# Fitting a nanobody to a greasy, acidic surface

A surface that mixes hydrophobic side chains with carboxylates poses a chemical problem. Covering the nonpolar groups releases water, which is favorable, but covering an acid is costly unless the binder supplies a polar partner. Our example is a largely helical site on a DUF2203 domain-containing protein from Pyrobaculum, and the binder is a nanobody.

Target sequence: MRLFTLKEANEIIKELRPLLLPVVQTARRWDSLTPQEMEEMERQAEWLLKAAAEMGFIIRDFVNGIVDFPAVTKNGEFVYLCWKVDEPEVMFYHGPEGFRGRRRINPELFQ

Starting nanobody: QVQLQESGGGLEQPGGSLRLSCATSGVDLSRADVGWYRQAPGKQRELVATFRGILSINYADFVEGRFTISRDNAKNTVYLQMNGLRPEDTAVYYCHAKAHPRGGTERYDYWGQGTQVTVSS

Backbone model:
């Protein structure tokens, strides 16, 4: 499992945001999509899932644009740096409890 | 032709587990809403968990992490793993799909016949 620094995660989201945001915007219209629109969005989402898996980060939710980066705190605890596509940078982390339990990053915990 | 068939219901004790299955045909799971609803006696049918294609999974708040929806696309089957069962989970559980029929531009709702889950008090 690849572990990310906060810097690496913030560098990745710069490239990821312009690719992920259109899929999220289309997914918000899910109930009104034509079959052709669904097919195109599915192809884009599948490509992003494959790219994420190859790079070692996780796209959790295309409707809300939630992305997790495996990381470790200075105390040696395994966590996920967590980014939502409408956020300007990676500002939160969580443990196994997931997105609902995410906490704001404290500089004392990450390098 | 869309067909949905549930199985796996039964009687269980509080704290117990059940796994429900929904065999699907005529539905592309990657491009449909597919999941589980439940209806207790005298109550409205309510969402339990659903896939939105490959994009997301949505759980009702009352699930509280106890249930997990999953699928096997090769078998065209959707599952609901139910752990930590409580008496208030007693209901008929329905598989539901909302999907475009072949050649259509509108989405339709499709329902299975339901499977009974009973949790003793």
């Amino acid at each position: 499992m690849r572990l990310f620094t906060l810097k690496e995660a913030n560098e990745i989201i710069k490239e990821l945001r312009p690719l992920l945001l259109p899929v999220v915007q289309t997914a918000r219209r899910w109930d009104s999509l034509t079959p052709q629109e669904m097919e195109e969005m599915e192809r884009q989402a599948e490509w992003l899932l494959k790219a994420a898996a190859e790079m070692g980060f996780i796209i959790r939710d295309f409707v809300n644009g939630i992305v997790d980066f495996p990381a470790v705190t200075k105390n040696g605890e395994f966590v996920y740096l967590c980014w939502k596509v409408d956020e300007p940078e990676v500002m939160f982390y969580h443990g196994p409890e997931g997105f609902r339990g995410r906490r704001r990053i404290n500089p004392e915990l990450f390098q | 032709q869309v067909q949905l068939q549930e199985s796996g219901g039964g009687l269980e004790q509080p704290g117990g587990s059940l796994r429900l299955s929904c065999a699907t045909s005529g539905v592309d799971l990657s491009r449909a809403d597919v999941g589980w609803y439940r209806q207790a006696p005298g109550k409205q049918r309510e969402l339990v968990a659903t896939f939105r294609g490959i994009l997301s999974i949505n759980y009702a708040d009352f699930v509280e992490g106890r249930f997990t929806i999953s699928r096997d696309n090769a078998k065209n089957t959707v599952y609901l793993q139910m752990n930590g069962l409580r008496p208030e989970d007693t209901a008929v559980y329905y598989c539901h799909a909302k999907a475009h029929p072949r050649g259509g531009t509108e989405r339709y709702d499709y329902w299975g016949q339901g499977t009974q889950v009973t949790v003793s008090s």

All structures here are computer models, and every effect on binding is predicted from those models, not measured. Residues are numbered sequentially along each chain, not by an antibody convention. Each round mutates the best design so far, called the reference, and is compared with it.

## The three CDR loops around target W30

Round 1 makes G104L in CDR3, and predicted binding is essentially unchanged. Glycine only grazes target P35, and leucine does no more, while binder R107 loses its contact with target M38. A hydrophobic side chain seems to offer little where it has nothing to cover. The starting design remains the reference.

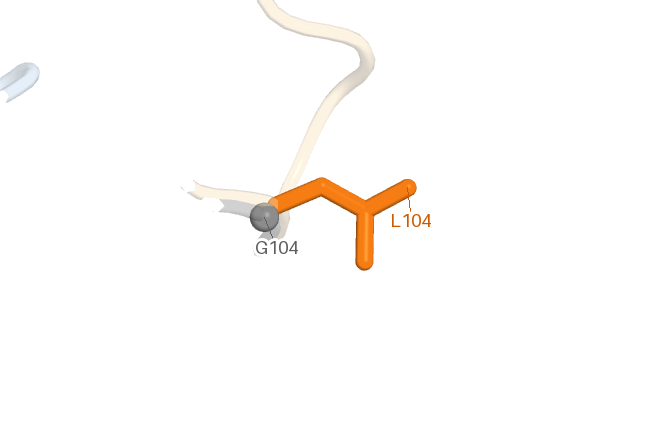
G104L, with no target residue near enough to draw; in the close-ups, old side chains are gray, new ones orange and target residues blue. Only one of the repeated predictions is pictured each time, with dashes for its possible hydrogen bonds; the text counts only contacts that most of the models share.

In round 2, R52L in CDR2 is predicted to diminish binding sharply. Both arginine and leucine lie against target W30, and binder S56 even gains a hydrogen bond to target D61. The contacts do not explain the loss, and the mutation is not kept.

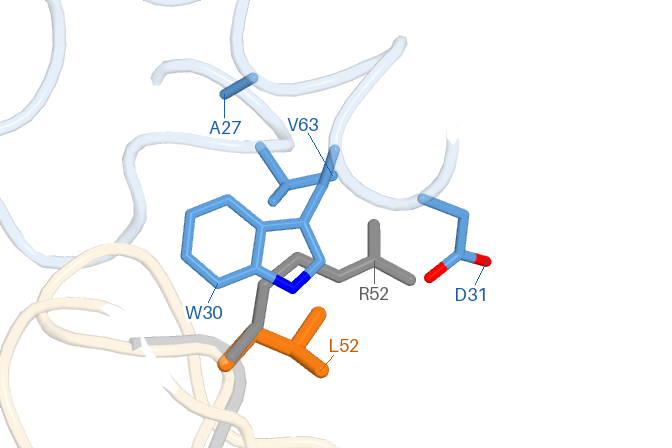
R52L beside target A27, W30, D31 and V63.

Round 3 combines R31Y+D33R+L55V, and computed binding goes down. In CDR1, binder D33 sits close to the like charge of target D31. Arginine turns that into a salt bridge but gives up the aspartate's hydrogen bond and packing with target W30. Tyrosine at 31 reaches target M38 but cannot keep the salt bridge to E42, while valine at 55 in CDR2 retains leucine's partners. The losses may outweigh the new ion pair, though no one mutation can be blamed. The reference stays.

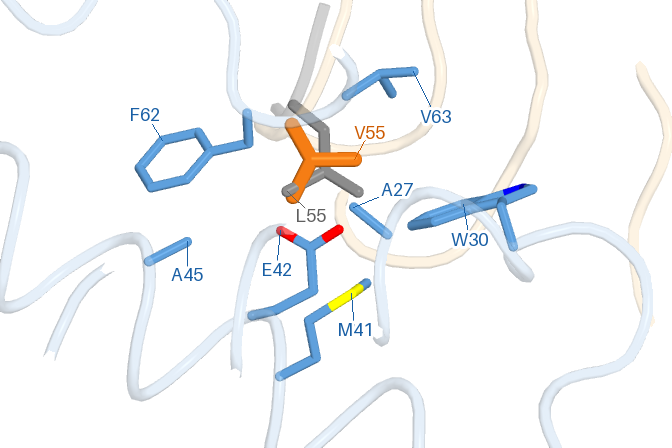
L55V among target A27, W30, M41, E42, A45, F62 and V63.

With A32L+L55V+R107Y in round 4, predicted binding is much weaker, and the variant is dropped. The model cannot place it reliably, so its contacts are unknown. The mutations enlarge a CDR1 alanine that skims target W30, shorten a leucine nestled among hydrophobic target residues, and remove the CDR3 arginine that pairs with target D31. Any of these could matter.

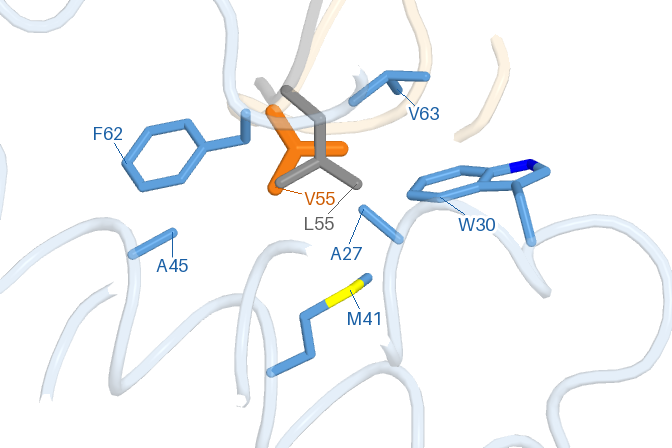
L55V with target A27, W30, M41, A45, F62 and V63.

Round 5 introduces D33K+R52L+H100F, and predicted binding is improved. Lysine at 33 replaces a repulsion with a salt bridge to target D31 and, unlike the arginine of round 3, stays against W30. Leucine at 52 also touches W30, now joined by binder K98. In CDR3, phenylalanine at 100 keeps histidine's contact with target P35 but not M38. Binder R107 exchanges its salt bridge with target D31 for a hydrogen bond to that residue's backbone.

Notice that R52L is very unfavorable alone yet belongs to a favorable set. Perhaps removing one positive charge near target W30 and D31 works only when another arrives nearby, but the round cannot apportion credit. All three mutations pass into the new reference.

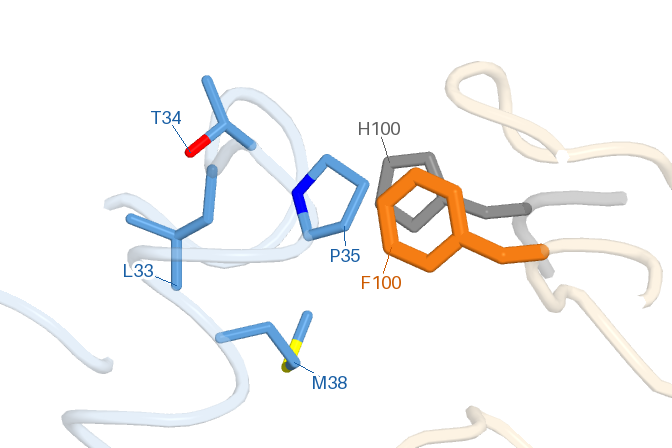
H100F next to target L33, T34, P35 and M38.

## The helical face and the F62 loop

After S30D+R31H+G104M in round 6, computed binding is about level. Binder R31 lies along target M38, E39 and E42 and forms a salt bridge with E42. Histidine touches only E42, but its hydrogen bond there may partly compensate. Positions 30 and 104 remain marginal, near target E42 and P35 respectively. Nothing is carried forward.

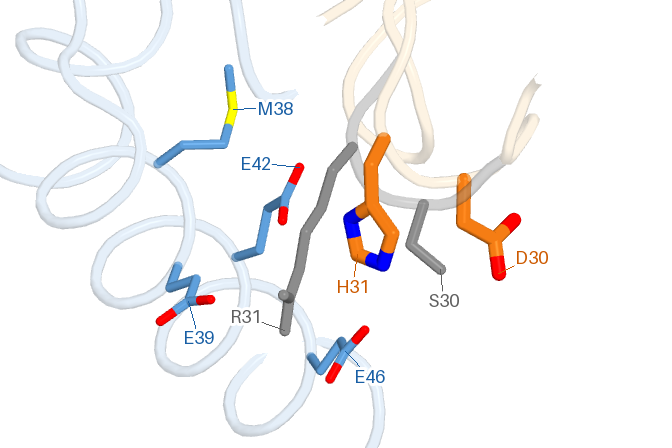
S30D+R31H facing target M38, E39, E42 and E46.

Round 7 tests L55F alone, and predicted binding is reduced. Leucine fits against target A27, M41 and F62, and its backbone hydrogen-bonds to that of F62. Phenylalanine keeps the backbone bond but leaves A27 for E42 and A45. Elsewhere, binder K33 loses its bridge to target D31, and binder K98 its contact with W30. The larger ring probably shifts how the nanobody sits, so leucine stays.

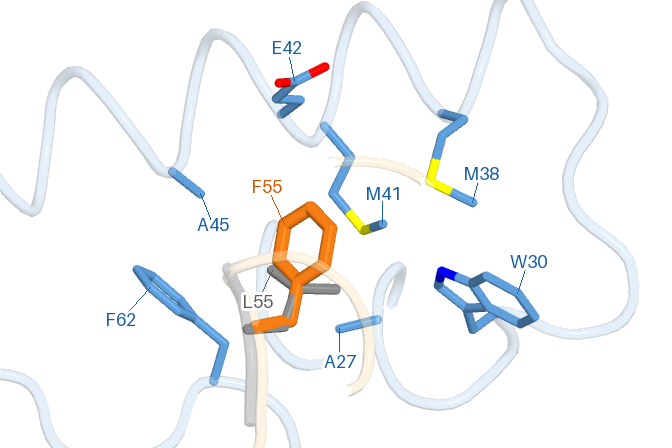
L55F surrounded by target A27, W30, M38, M41, E42, A45 and F62.

In round 8, L55T+S56G+K98R makes predicted binding far weaker. Threonine adds a backbone hydrogen bond to target V63 but does not reach A27. Glycine lacks the hydroxyl that serine offers target D61, and it scarcely meets V63. In CDR3, arginine at 98 trades lysine's packing on target W30 for a salt bridge with D31. The new polar bonds apparently do not make up for what is lost, and the set is discarded.

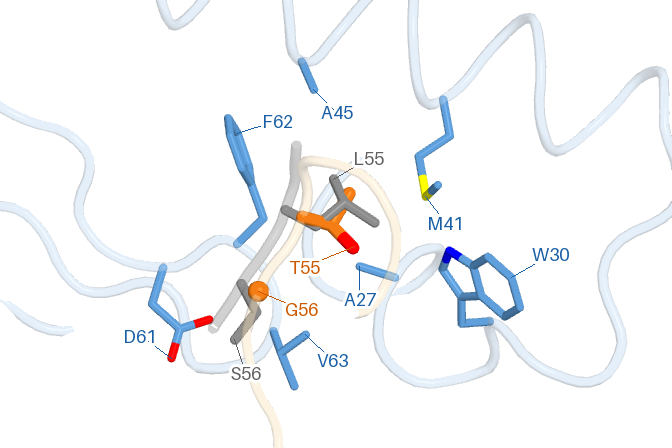
L55T+S56G near target A27, W30, M41, A45, D61, F62 and V63.

Round 9 brings L52Y+L55E+F100I, and computed binding drops steeply, with no dependable model of the complex. The original side chains all cover nonpolar target groups: W30 for position 52, A27, M41 and F62 for 55, and P35 for 100. Burying a glutamate at 55 is a plausible cause, but it is not isolated here. The reference is retained.

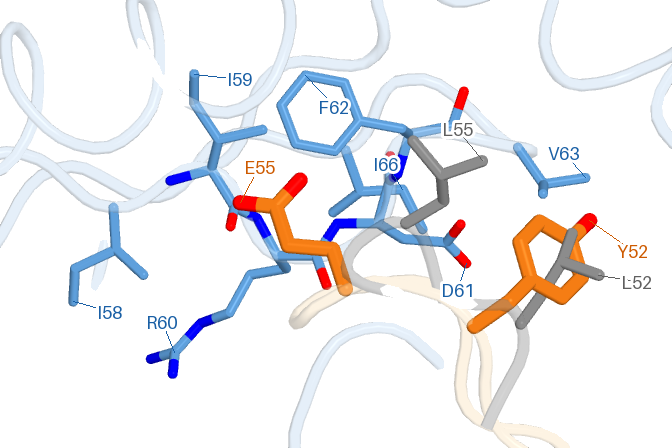
L52Y+L55E overlaid on the reference's pose, with target I58, I59, R60, D61, F62, V63 and I66.

## CDR3 and the stretch from target W30 to M38

The single mutation of round 10, R107L in CDR3, is predicted to boost binding. Arginine hydrogen-bonds to the backbone of target W30, D31 and L33 while resting against W30 and D31. Leucine gives up the hydrogen bonds and keeps the packing, and binder F100 now extends over target T34 and M38 as well as P35. A compact nonpolar side chain may cost less to desolvate and let the loop settle closer. With binder K33 already paired to target D31, the arginine's charge may also be dispensable. This variant becomes the reference.

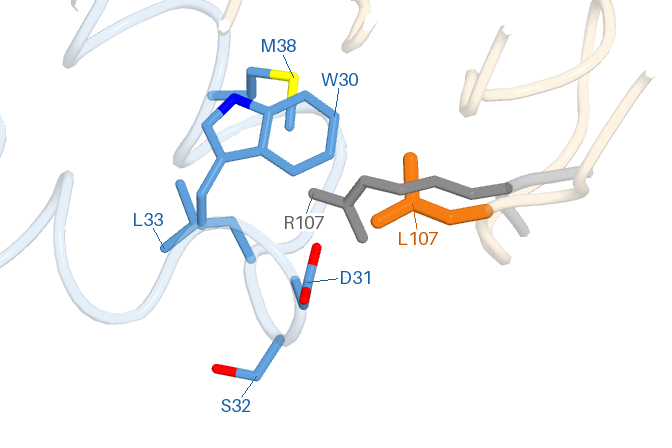
R107L alongside target W30, D31, S32, L33 and M38.

Round 11 makes I54T+S56H+F100E, and predicted binding is greatly reduced. No trustworthy pose emerges, so we can reason only from the reference. There, binder I54 in CDR2 covers target A45 and E46, S56 bonds to target D61, and F100 covers target T34, P35 and M38. Making 54 and 100 polar could spoil separate patches at once. The mutations are set aside.

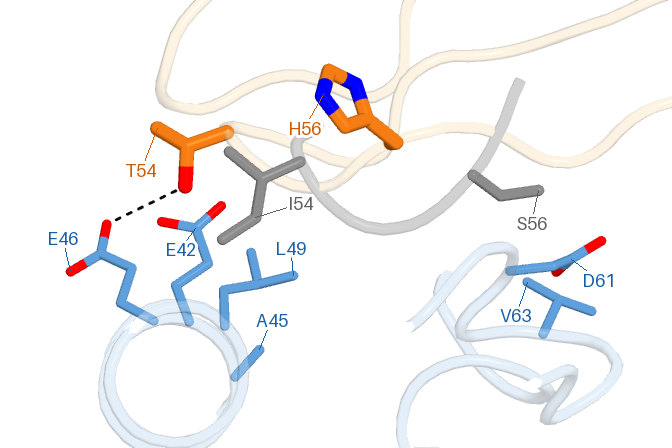
I54T+S56H with target E42, A45, E46, L49, D61 and V63.

For K98W in round 12, computed binding goes down a long way. Locally the tryptophan looks reasonable, since it touches target W30 as lysine does and adds a hydrogen bond to D31. However, the salt bridges from binder R31 to target E42 and from binder K33 to target D31 both disappear. The bulky ring may displace CDR1, and it also removes a positive charge near an acid. Lysine is kept.

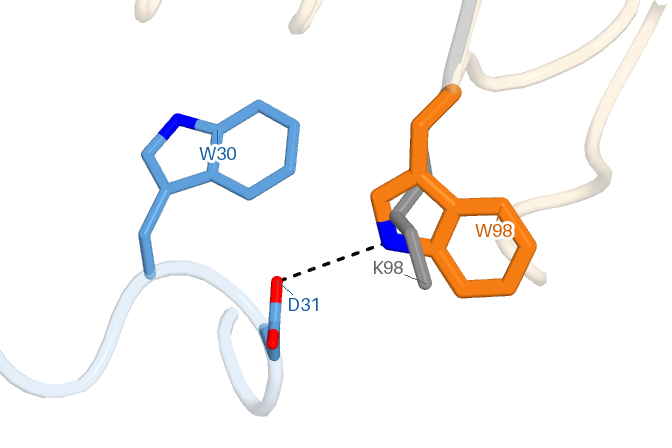
K98W next to target W30 and D31.

## CDR2 and its neighboring loops

Round 13 tries L52F, which is predicted to diminish binding severely. Leucine rests on target W30, whereas phenylalanine loses that contact and only brushes V63. Binder L55 also comes away from target A27. Hydrophobicity alone seems insufficient here, and the rigid ring probably has the wrong shape for the space. The reference stands.

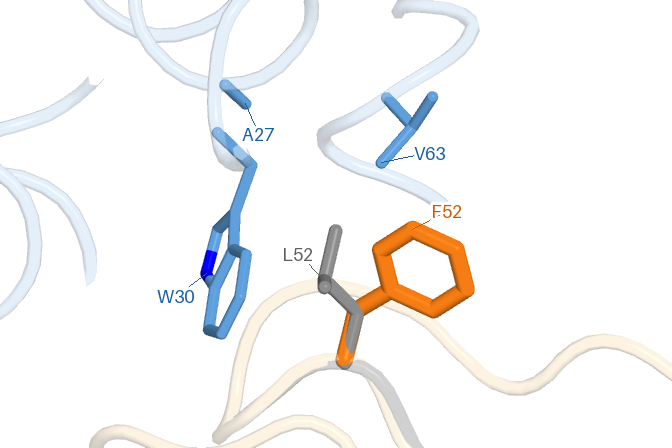
L52F near target A27, W30 and V63.

Predicted binding is weaker in round 14, with L52M+S56N+F100W. Methionine keeps target W30 and adds V63. Asparagine preserves the hydrogen bond to target D61 and packs against it too, and tryptophan covers the same T34, P35 and M38 as phenylalanine. These contacts give no clear reason for the decline, but they show that touching more of the target need not help. None of the mutations is adopted.

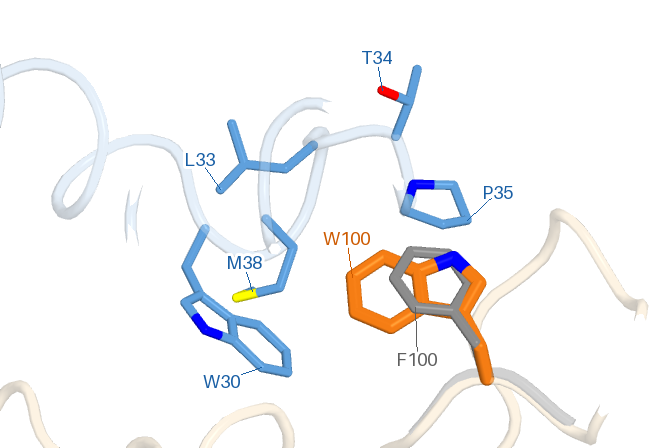
F100W against target W30, L33, T34, P35 and M38.

Round 15 makes A32S in CDR1, and computed binding holds roughly steady. Both small side chains sit at the fringe of target W30, and the hydroxyl finds no partner on the target. Alanine remains in the reference.

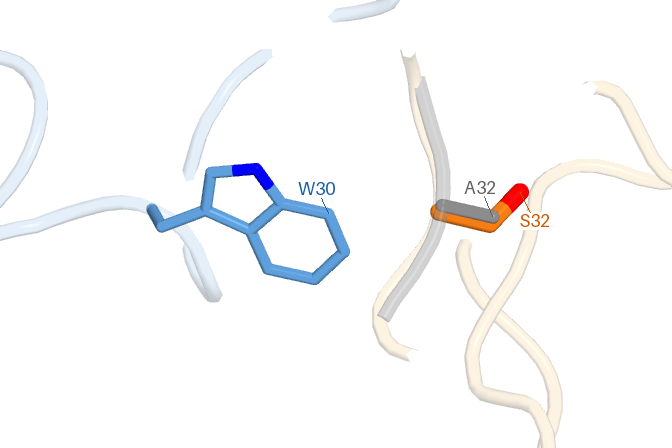
A32S near target W30.

In round 16, S56H on its own leaves predicted binding reduced. Like serine, histidine hydrogen-bonds to target D61 and touches V63, and it adds packing against D61. No lost contact accounts for the result. Crowding is possible, which would also fit the asparagine of round 14. Serine stays.

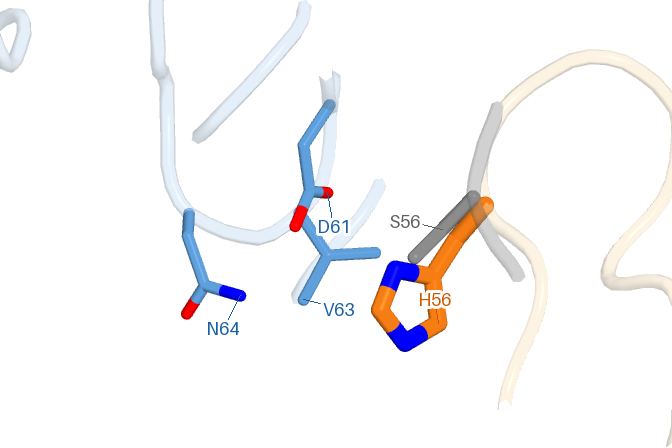
S56H beside target D61, V63 and N64.

Round 17 restores the starting residue with L52R, and computed binding goes down. Arginine now only skims target A27, W30 and V63. The binder also loses the K33 bridge to target D31, the L55 contact with A27 and the S56 bond to D61. Compare round 2, where arginine is much preferred: the favored residue at 52 depends on its surroundings. One possibility is that the positive charge at binder 33 now disfavors another nearby. Leucine is retained.

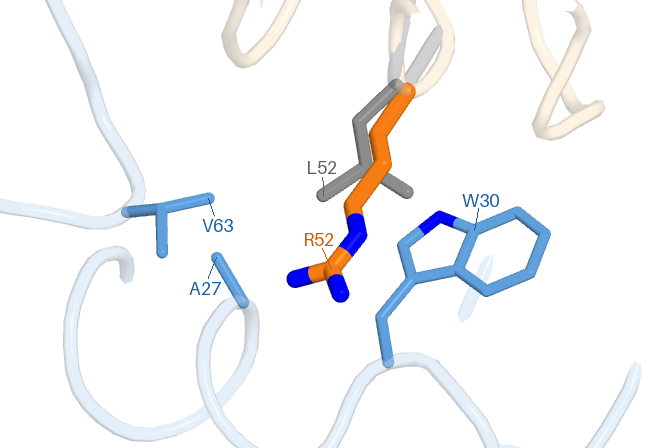
L52R with target A27, W30 and V63.

Round 18 combines R31S+I54H+F100H, and predicted binding is much weaker. Serine cannot make arginine's salt bridges, which in this reference reach target E39 and E42. Histidine at 54 leaves target A45 and E46 and only grazes L49 and F62. Histidine at 100 gains a hydrogen bond to the backbone of target L33 but loses T34. Losses in all three loops probably add up, and the reference does not change.

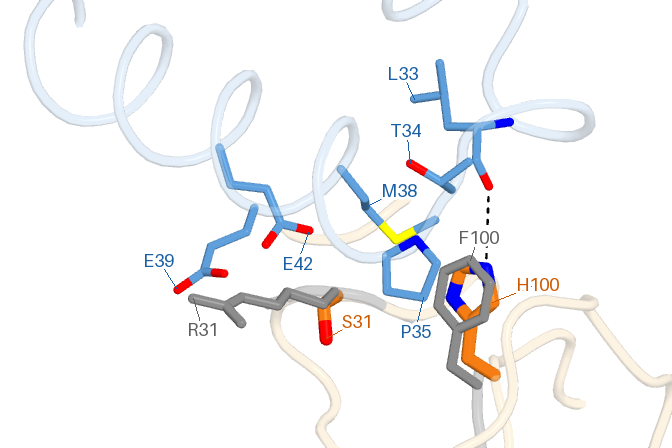
R31S+F100H with target L33, T34, P35, M38, E39 and E42.

## What the target asks of a binder

The best design is the reference from round 10, D33K+R52L+H100F+R107L. Its interface is modelled with confidence, and its predicted binding is far stronger than that of the starting nanobody.

Final nanobody: QVQLQESGGGLEQPGGSLRLSCATSGVDLSRAKVGWYRQAPGKQRELVATFLGILSINYADFVEGRFTISRDNAKNTVYLQMNGLRPEDTAVYYCHAKAFPRGGTELYDYWGQGTQVTVSS

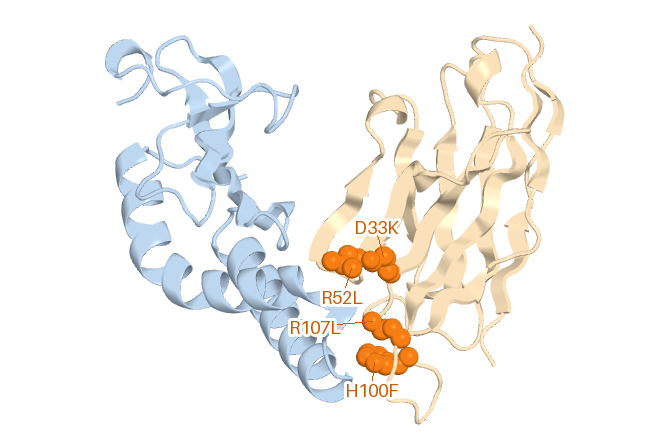
The final complex, with the target in pale blue, the binder in pale orange and side chains that differ from the start as orange spheres.

The predictions favor flexible or moderately sized side chains around target W30: binder K33, L52, K98 and L107. They favor leucine at binder 55, against target A27, M41 and F62 and backbone-bonded to F62, and a small hydroxyl at binder 56 for target D61. Binder I54 covers target A45 and E46, and F100 covers T34, P35 and M38, although neither position is varied alone.

The acids are met by well-placed positive charges, with binder K33 paired to target D31 and binder R31 to target E39 and E42. Binder S30 adds a hydrogen bond to target E42, and the nanobody's own framework D61 pairs with target R100. Binder positions 30, 32 and 104 tolerate some substitutions without a predicted gain.

The predictions disfavor aromatic rings at binder 52, 55, 56 and 98, as well as sets of mutations that make the hydrophobic contacts polar. They do not reward an extra hydrogen bond or salt bridge that comes at the expense of the surrounding fit, and at position 52 they favor leucine only once its neighbors have changed too.